A tryptophan on a loop was the most distinctive residue of the binding site on this target, a bacterial AMMECR1 domain-containing protein. The site also offered strands bearing hydrophobic side chains, two helical glutamates and several basic residues.

Target sequence: MRHTDEERKTLLSAAREVITAATEGRTPRLPEPPPRLLEPGGAFVTLHKRGALRGCIGHILADRPLWEVVQEMAYESAFRDPRFPPVTGPEVPLLDIEISILSSLFPIAPEEVEVGTHGLLIRKGWHSGLLLPQVPVEQGWDRETFLAHTCLKAGLPPDAWKSPDAQLFGFTAEVFGERDYE

The starting binder was a nanobody (VHH): QVQLVESGGGLVQPGGSLRLSCAASGRGFSLYSMNWVRQPPGKGLEWVSGIWNPNDATVYADSVEGRFTIIRDNDKKMVYLQMTSLKTEDTAVYYCAKDDGRIYGGKPRYESEGQGTQVTVSS

Nothing was tested at the bench; all structures and all effects on binding were computed.

At the start, the target's tryptophan, W126, lay against binder residues V37, W47 and Y110. The binder's long third loop, CDR3, made backbone hydrogen bonds from G101, I103 and G106 to target I60, G58 and L130, respectively. Each variant was made from the best design so far, the incumbent, and compared with it.

The first variant combined D99T and R102K in CDR3, and predicted affinity fell. Binder D99 had formed a salt bridge with target R123, while R102 had paired with target E72 and rested on M73. Threonine removed a negative charge, and lysine kept a positive one but lacked arginine's broad guanidinium group. The variant could not be placed reliably on the target, and either mutation might have been responsible. The starting design remained the incumbent.

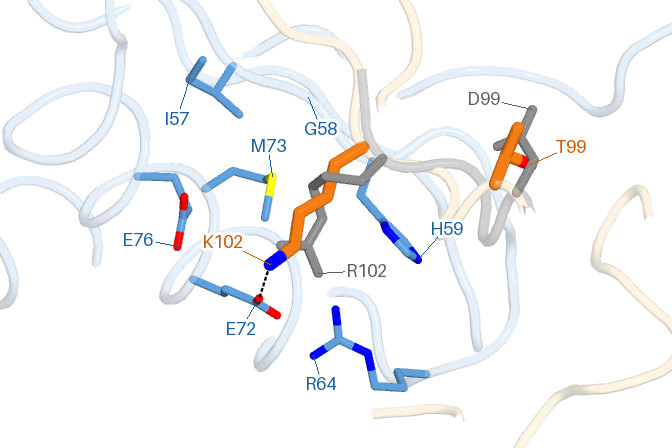
R102K and D99T, with old side chains in gray, new ones in orange and target residues, including E72, M73 and E76, in blue. Throughout, dashed lines are the polar contacts of just the one model drawn; some don't hold up in repeat predictions, and the text doesn't count them.

N53S, in the binder's CDR2, left the score essentially unchanged. The asparagine had only grazed target L61, whereas the serine variant made a backbone hydrogen bond to target R123. Binder R102 also gained packing on target I57 and a salt bridge with E76. These extra contacts brought no clear predicted benefit, and the mutation was not kept.

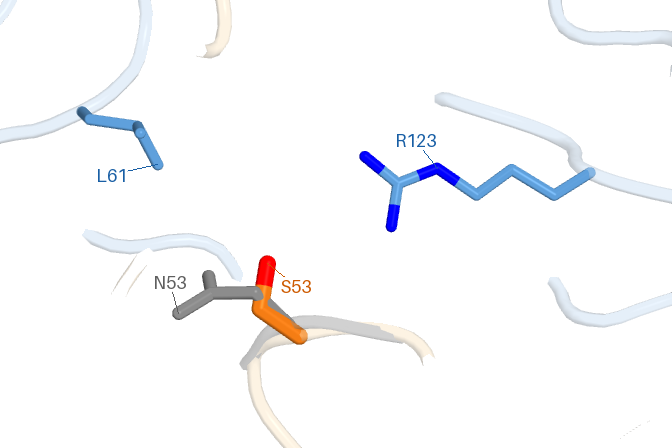
N53S beside target L61 and R123.

D100T with Y104I, both in CDR3, gave a predicted gain and became the incumbent. Position 100 stayed at the fringe of target H59 and L61. Binder Y104 had packed against target I57 and hydrogen-bonded to E76; isoleucine kept I57 and added P82, while E76 formed a salt bridge with binder R102. An aliphatic side chain plausibly suited the nonpolar I57 and P82, although its effect was not separated from that of removing the aspartate's charge.

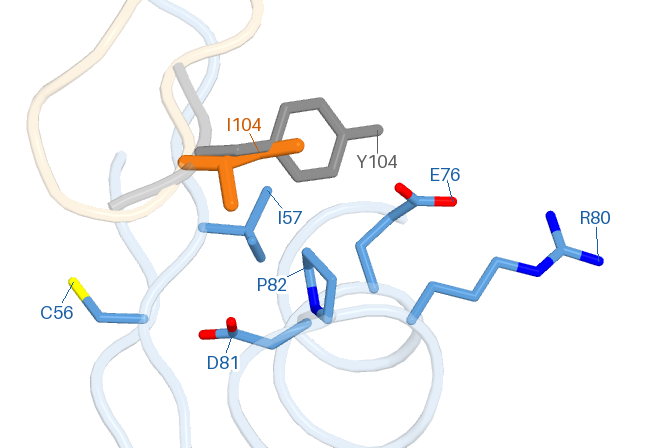
Y104I with target I57, E76 and P82.

Next came P54W in CDR2 and P108N in CDR3, a pair far inferior by the score and therefore discarded. The binder's prolines had rested on target F169 and S128, respectively, and no dependable binding geometry emerged for the variant. Tryptophan may have been too bulky, or losing a proline may have loosened a loop, but the two mutations could not be judged separately.

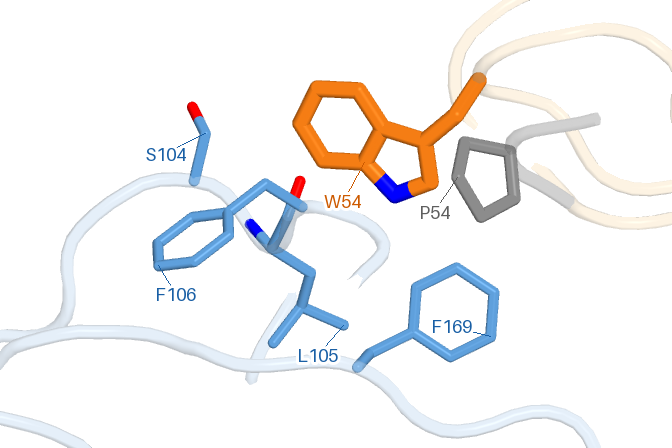
P54W near target L105, F106 and F169.

With A57N, T100W and R102Y, the modelled interaction got much weaker, and the incumbent stood. Binder A57 and T100 had made only glancing contacts, but R102 had bridged target E72 and E76 and lain against I57 and M73. Tyrosine had no positive charge to offer that acidic pair. This was a likely cost, though the new complex was too uncertain to inspect and the other mutations could have contributed.

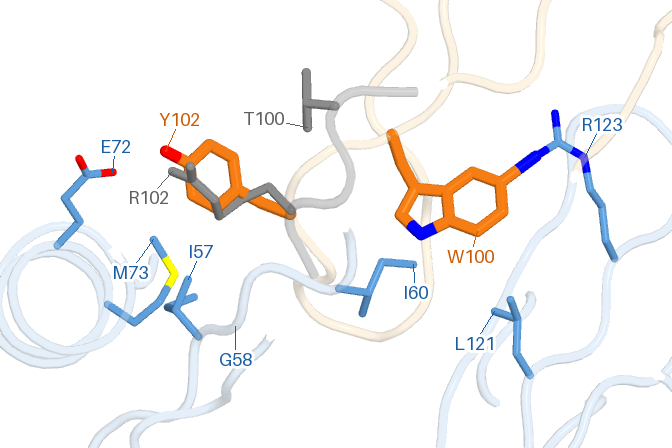
R102Y and T100W with target I57, I60, E72, M73 and R123.

Three CDR3 mutations, I104L, G106F and Y110V, together produced a large predicted loss and were dropped. In the incumbent, I104 had touched target I57 and P82, G106 had bonded to the backbone of L130, and Y110 had packed against W126 and hydrogen-bonded to S128. The variant had no trustworthy placement. Glycine permits a close backbone approach that phenylalanine might have blocked, and valine offered W126 less surface than an aromatic ring.

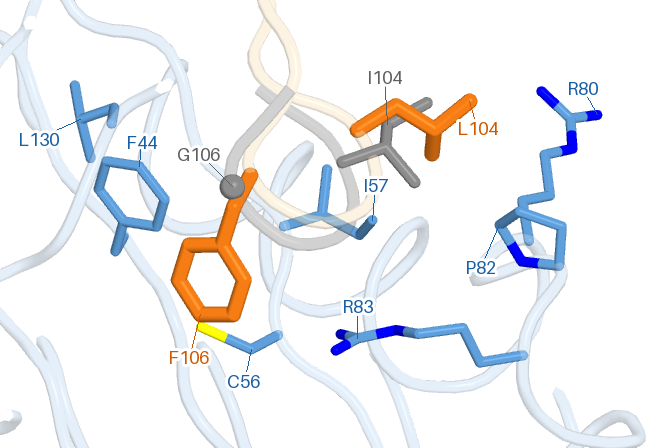
G106F and I104L among target F44, I57, P82, R83 and L130.

When N35V and I103T were introduced, predicted affinity fell steeply, and neither was retained. Binder N35, just after CDR1, had sat against target W126, and I103 had nestled among target F44, I60 and L130. Threonine would have brought a hydroxyl into that hydrophobic cluster, where shedding water is costly. With no reliable structure and a second mutation present, this explanation remained an inference.

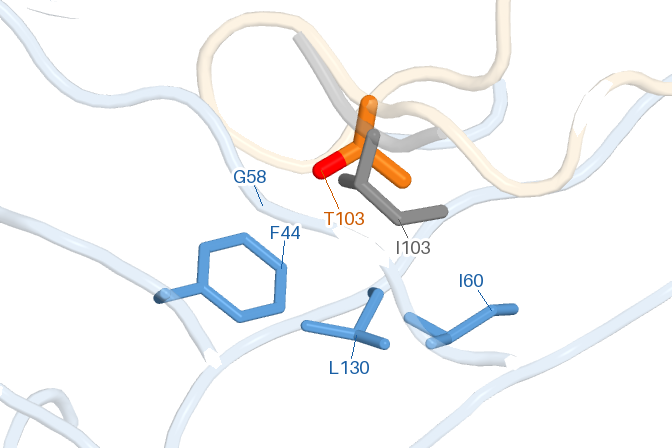
I103T with target F44, G58, I60 and L130.

The variant carrying N53V, P54Y and R102K was inferior by the score and was set aside. In CDR2, V53 made no lasting contact, while Y54 kept the proline's contact with target F169 and added L105. Binder K102 still reached target I57 and E76, but lost the arginine's salt bridge with E72 and its packing on M73. Both variants containing R102K had thus lost ground, suggesting that charge alone was insufficient there, although neither isolated the mutation.

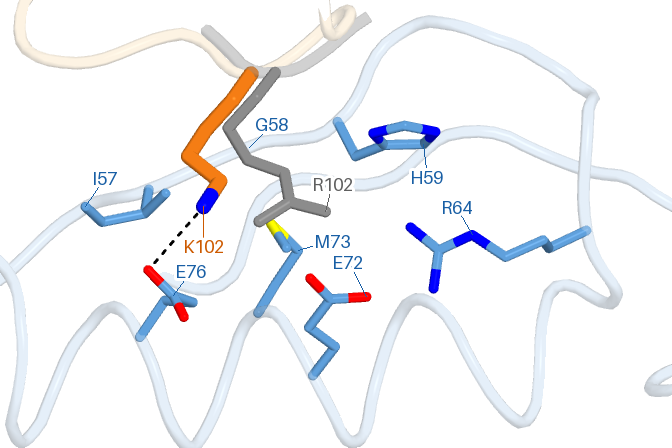
R102K facing target I57, E72, M73 and E76.

T100N and I103V made no appreciable difference to predicted affinity, so the incumbent stayed. Binder position 100 still only brushed target H59 and L61. Valine preserved the isoleucine's packing with target F44, I60 and L130, along with the backbone bond to G58. Since valine and threonine are similar in shape, the contrast with the I103T variant suggested that nonpolar character mattered more here than exact size.

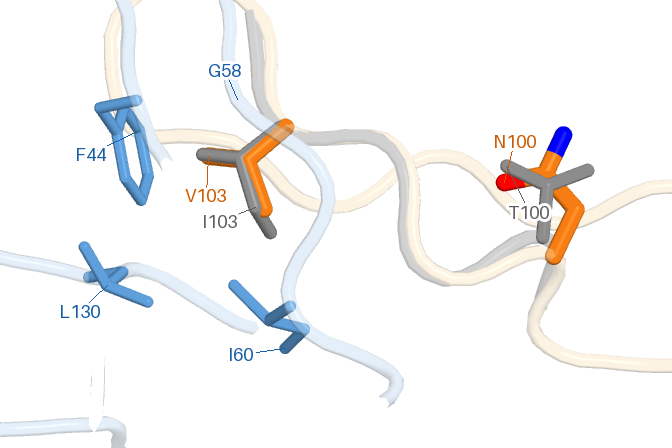
I103V and T100N with target F44, G58, I60 and L130.

The modelled interaction got stronger with G105N and K107R, and both CDR3 mutations were carried forward. The original residues had scarcely reached the target. Now binder N105 hydrogen-bonded to target R83 and K153 and packed against R83, while R107 bonded to the backbone of K153. A neutral amide can accept hydrogen bonds from basic side chains, and arginine can donate them to a backbone carbonyl, so either mutation could have helped.

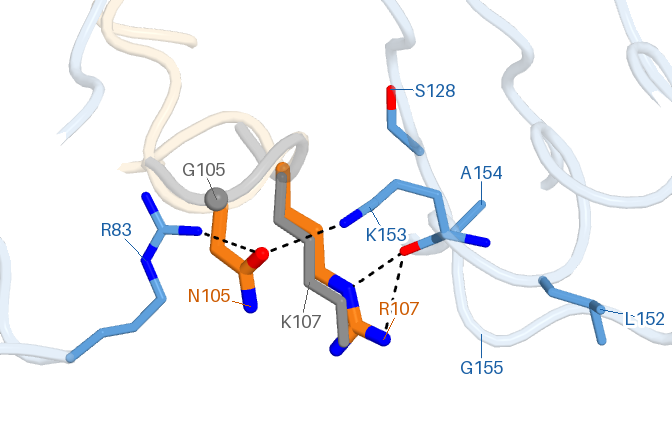
G105N and K107R near target R83, S128 and K153.

Pairing N53K with N105L led to a predicted loss, leaving the incumbent in place. Binder position 53 made a backbone hydrogen bond to target R123 both before and after. L105 lay against target P82 and R83 but could not reproduce the asparagine's bonds to R83 and K153. Losing those probably outweighed a bond gained between binder Y110 and target S128, though an added lysine near R123 might also have been unfavorable.

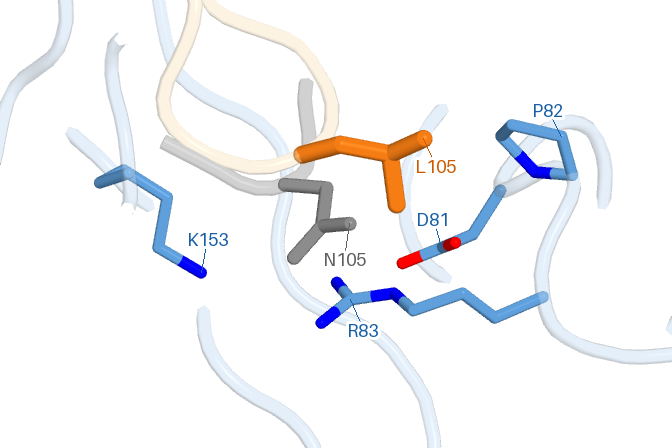
N105L beside target P82, R83 and K153.

G28D, N53E and P108L, one in each CDR, were together superior by the score and formed the new incumbent. Binder D28 only skimmed target D63, and E53 traded the backbone bond to R123 for a faint contact with F169. Where P108 had touched only target S128, leucine also reached I60, L121 and R123 and made a backbone hydrogen bond to S128. Binder N55 additionally settled against target P107. The wider packing was one possible source of the gain, but no mutation was tested alone.

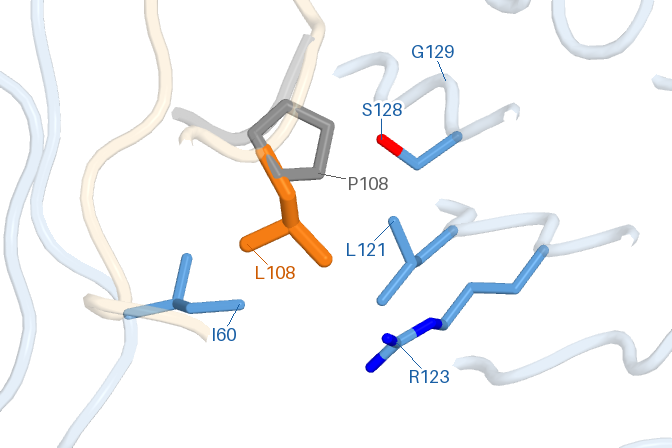
P108L with target I60, L121, R123 and S128.

Predicted affinity rose with the single CDR3 mutation R109G, which was kept. Neither arginine nor glycine had a persistent contact with the target, and the neighboring binder residue L108 actually lost its packing on target I60, L121 and R123. The contacts did not explain this result, and it cautioned against treating that leucine packing as essential.

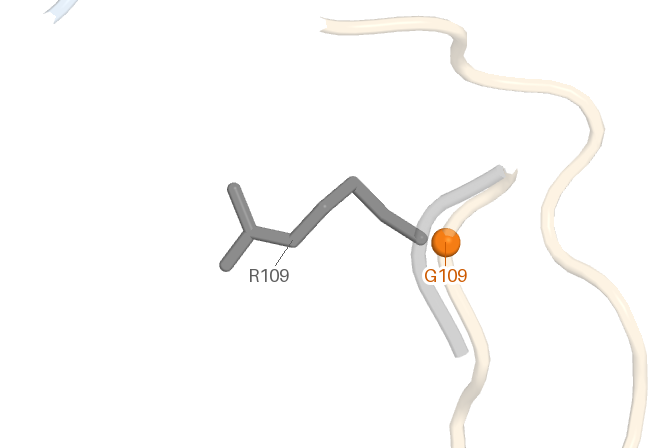
R109G, with no target residue near enough to be drawn.

D56N and T58R, toward the end of CDR2, yielded a predicted gain and passed into the incumbent. Neither position engaged the target steadily, before or after. The pair made the binder more positive, which might have altered longer-range electrostatics, but direct contacts offered no explanation.

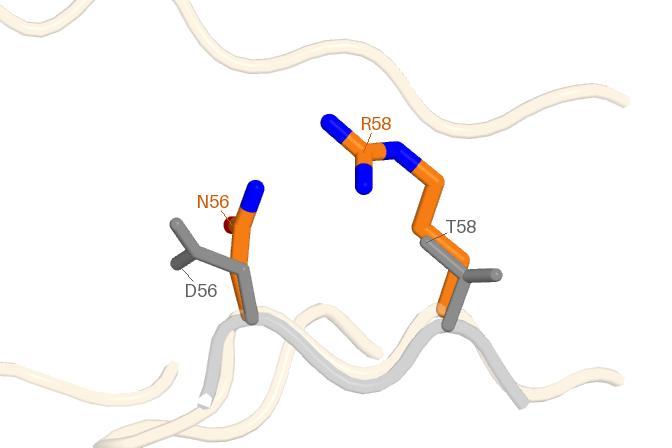
D56N and T58R, with no target residue close enough to appear.

A variant with T100R, G101V and Y110W in CDR3 proved far inferior by the score and was rejected. R100 lost the threonine's marginal contacts, V101 kept the backbone bond to target I60 while adding packing on H59 and L61, and W110 still lay against target W126. Little in these contacts accounted for so large a drop. Backbone strain from replacing glycine with a branched residue was one possibility, as were the added charge and bulk at the other positions.

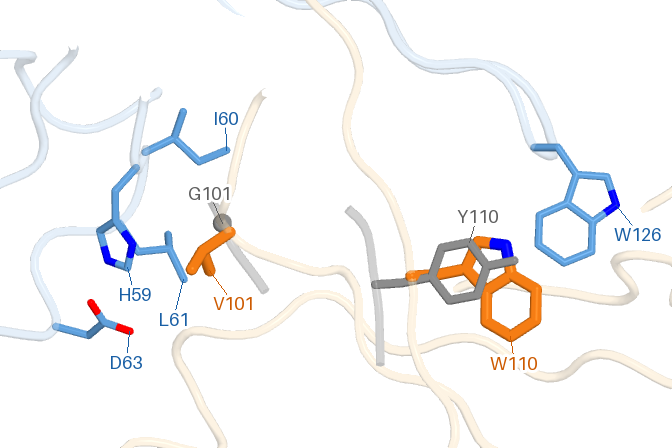
G101V and Y110W with target H59, I60, L61 and W126.

R58T and N105G restored two starting residues alongside L108V, and the modelled interaction got much weaker, so the incumbent held. Binder position 58 remained out of contact, and V108 kept the backbone bond to target S128 while adding packing there. G105, however, gave up the hydrogen bonds to target R83 and K153, and binder S33 lost its bond to R123. This agreed with the other variants at position 105, though reversing T58R or shortening L108 could have shared the cost.

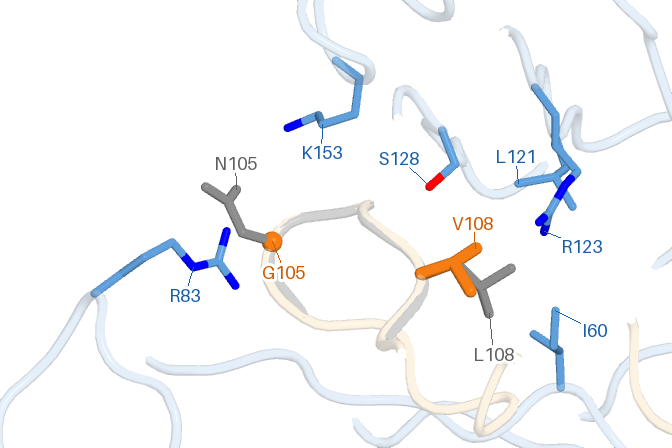
L108V and N105G with target R83, R123, S128 and K153.

The best design overall was the incumbent established by D56N and T58R, which also carried G28D, N53E, D100T, Y104I, G105N, K107R, P108L and R109G. It was far superior to the start by the score, and its interface was predicted with confidence.

Final sequence: QVQLVESGGGLVQPGGSLRLSCAASGRDFSLYSMNWVRQPPGKGLEWVSGIWEPNNARVYADSVEGRFTIIRDNDKKMVYLQMTSLKTEDTAVYYCAKDTGRIINGRLGYESEGQGTQVTVSS

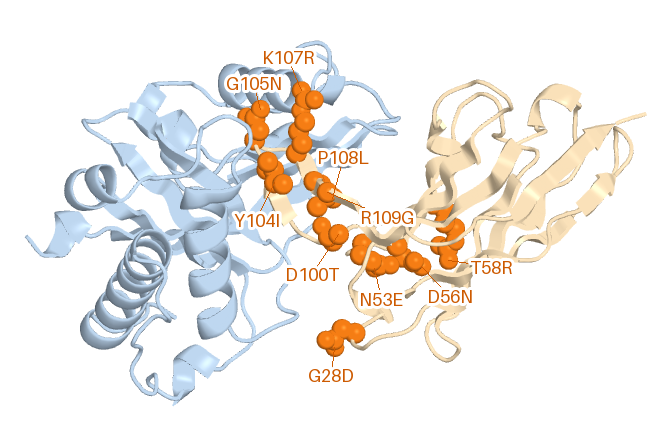
The whole final complex, with the target in pale blue, the binder in pale orange and side chains that differ from the start as orange spheres.

For this target, the predictions favored a CDR3 fastened to the strands through the backbones of binder residues 101, 103 and 106, with glycine retained at 101 and 106. They favored isoleucine or valine at 103 for target F44, I60 and L130, and isoleucine at 104 for I57 and P82. Around that hydrophobic center, the preferred binder residues were polar: D99 for target R123, R102 for E72 and E76, N105 for R83 and K153, and R107 for the K153 backbone. Target W126 remained packed against binder V37, W47 and Y110.

The predictions disfavored variants that replaced binder R102 or N105, made position 103 polar, enlarged glycine 101 or 106, or put bulky residues at 54 or 100. Each of those warnings came from combined mutations and was therefore tentative for any one position. Extra contacts did not reliably raise predicted affinity, and some predicted gains arose at positions with no steady hold on the target.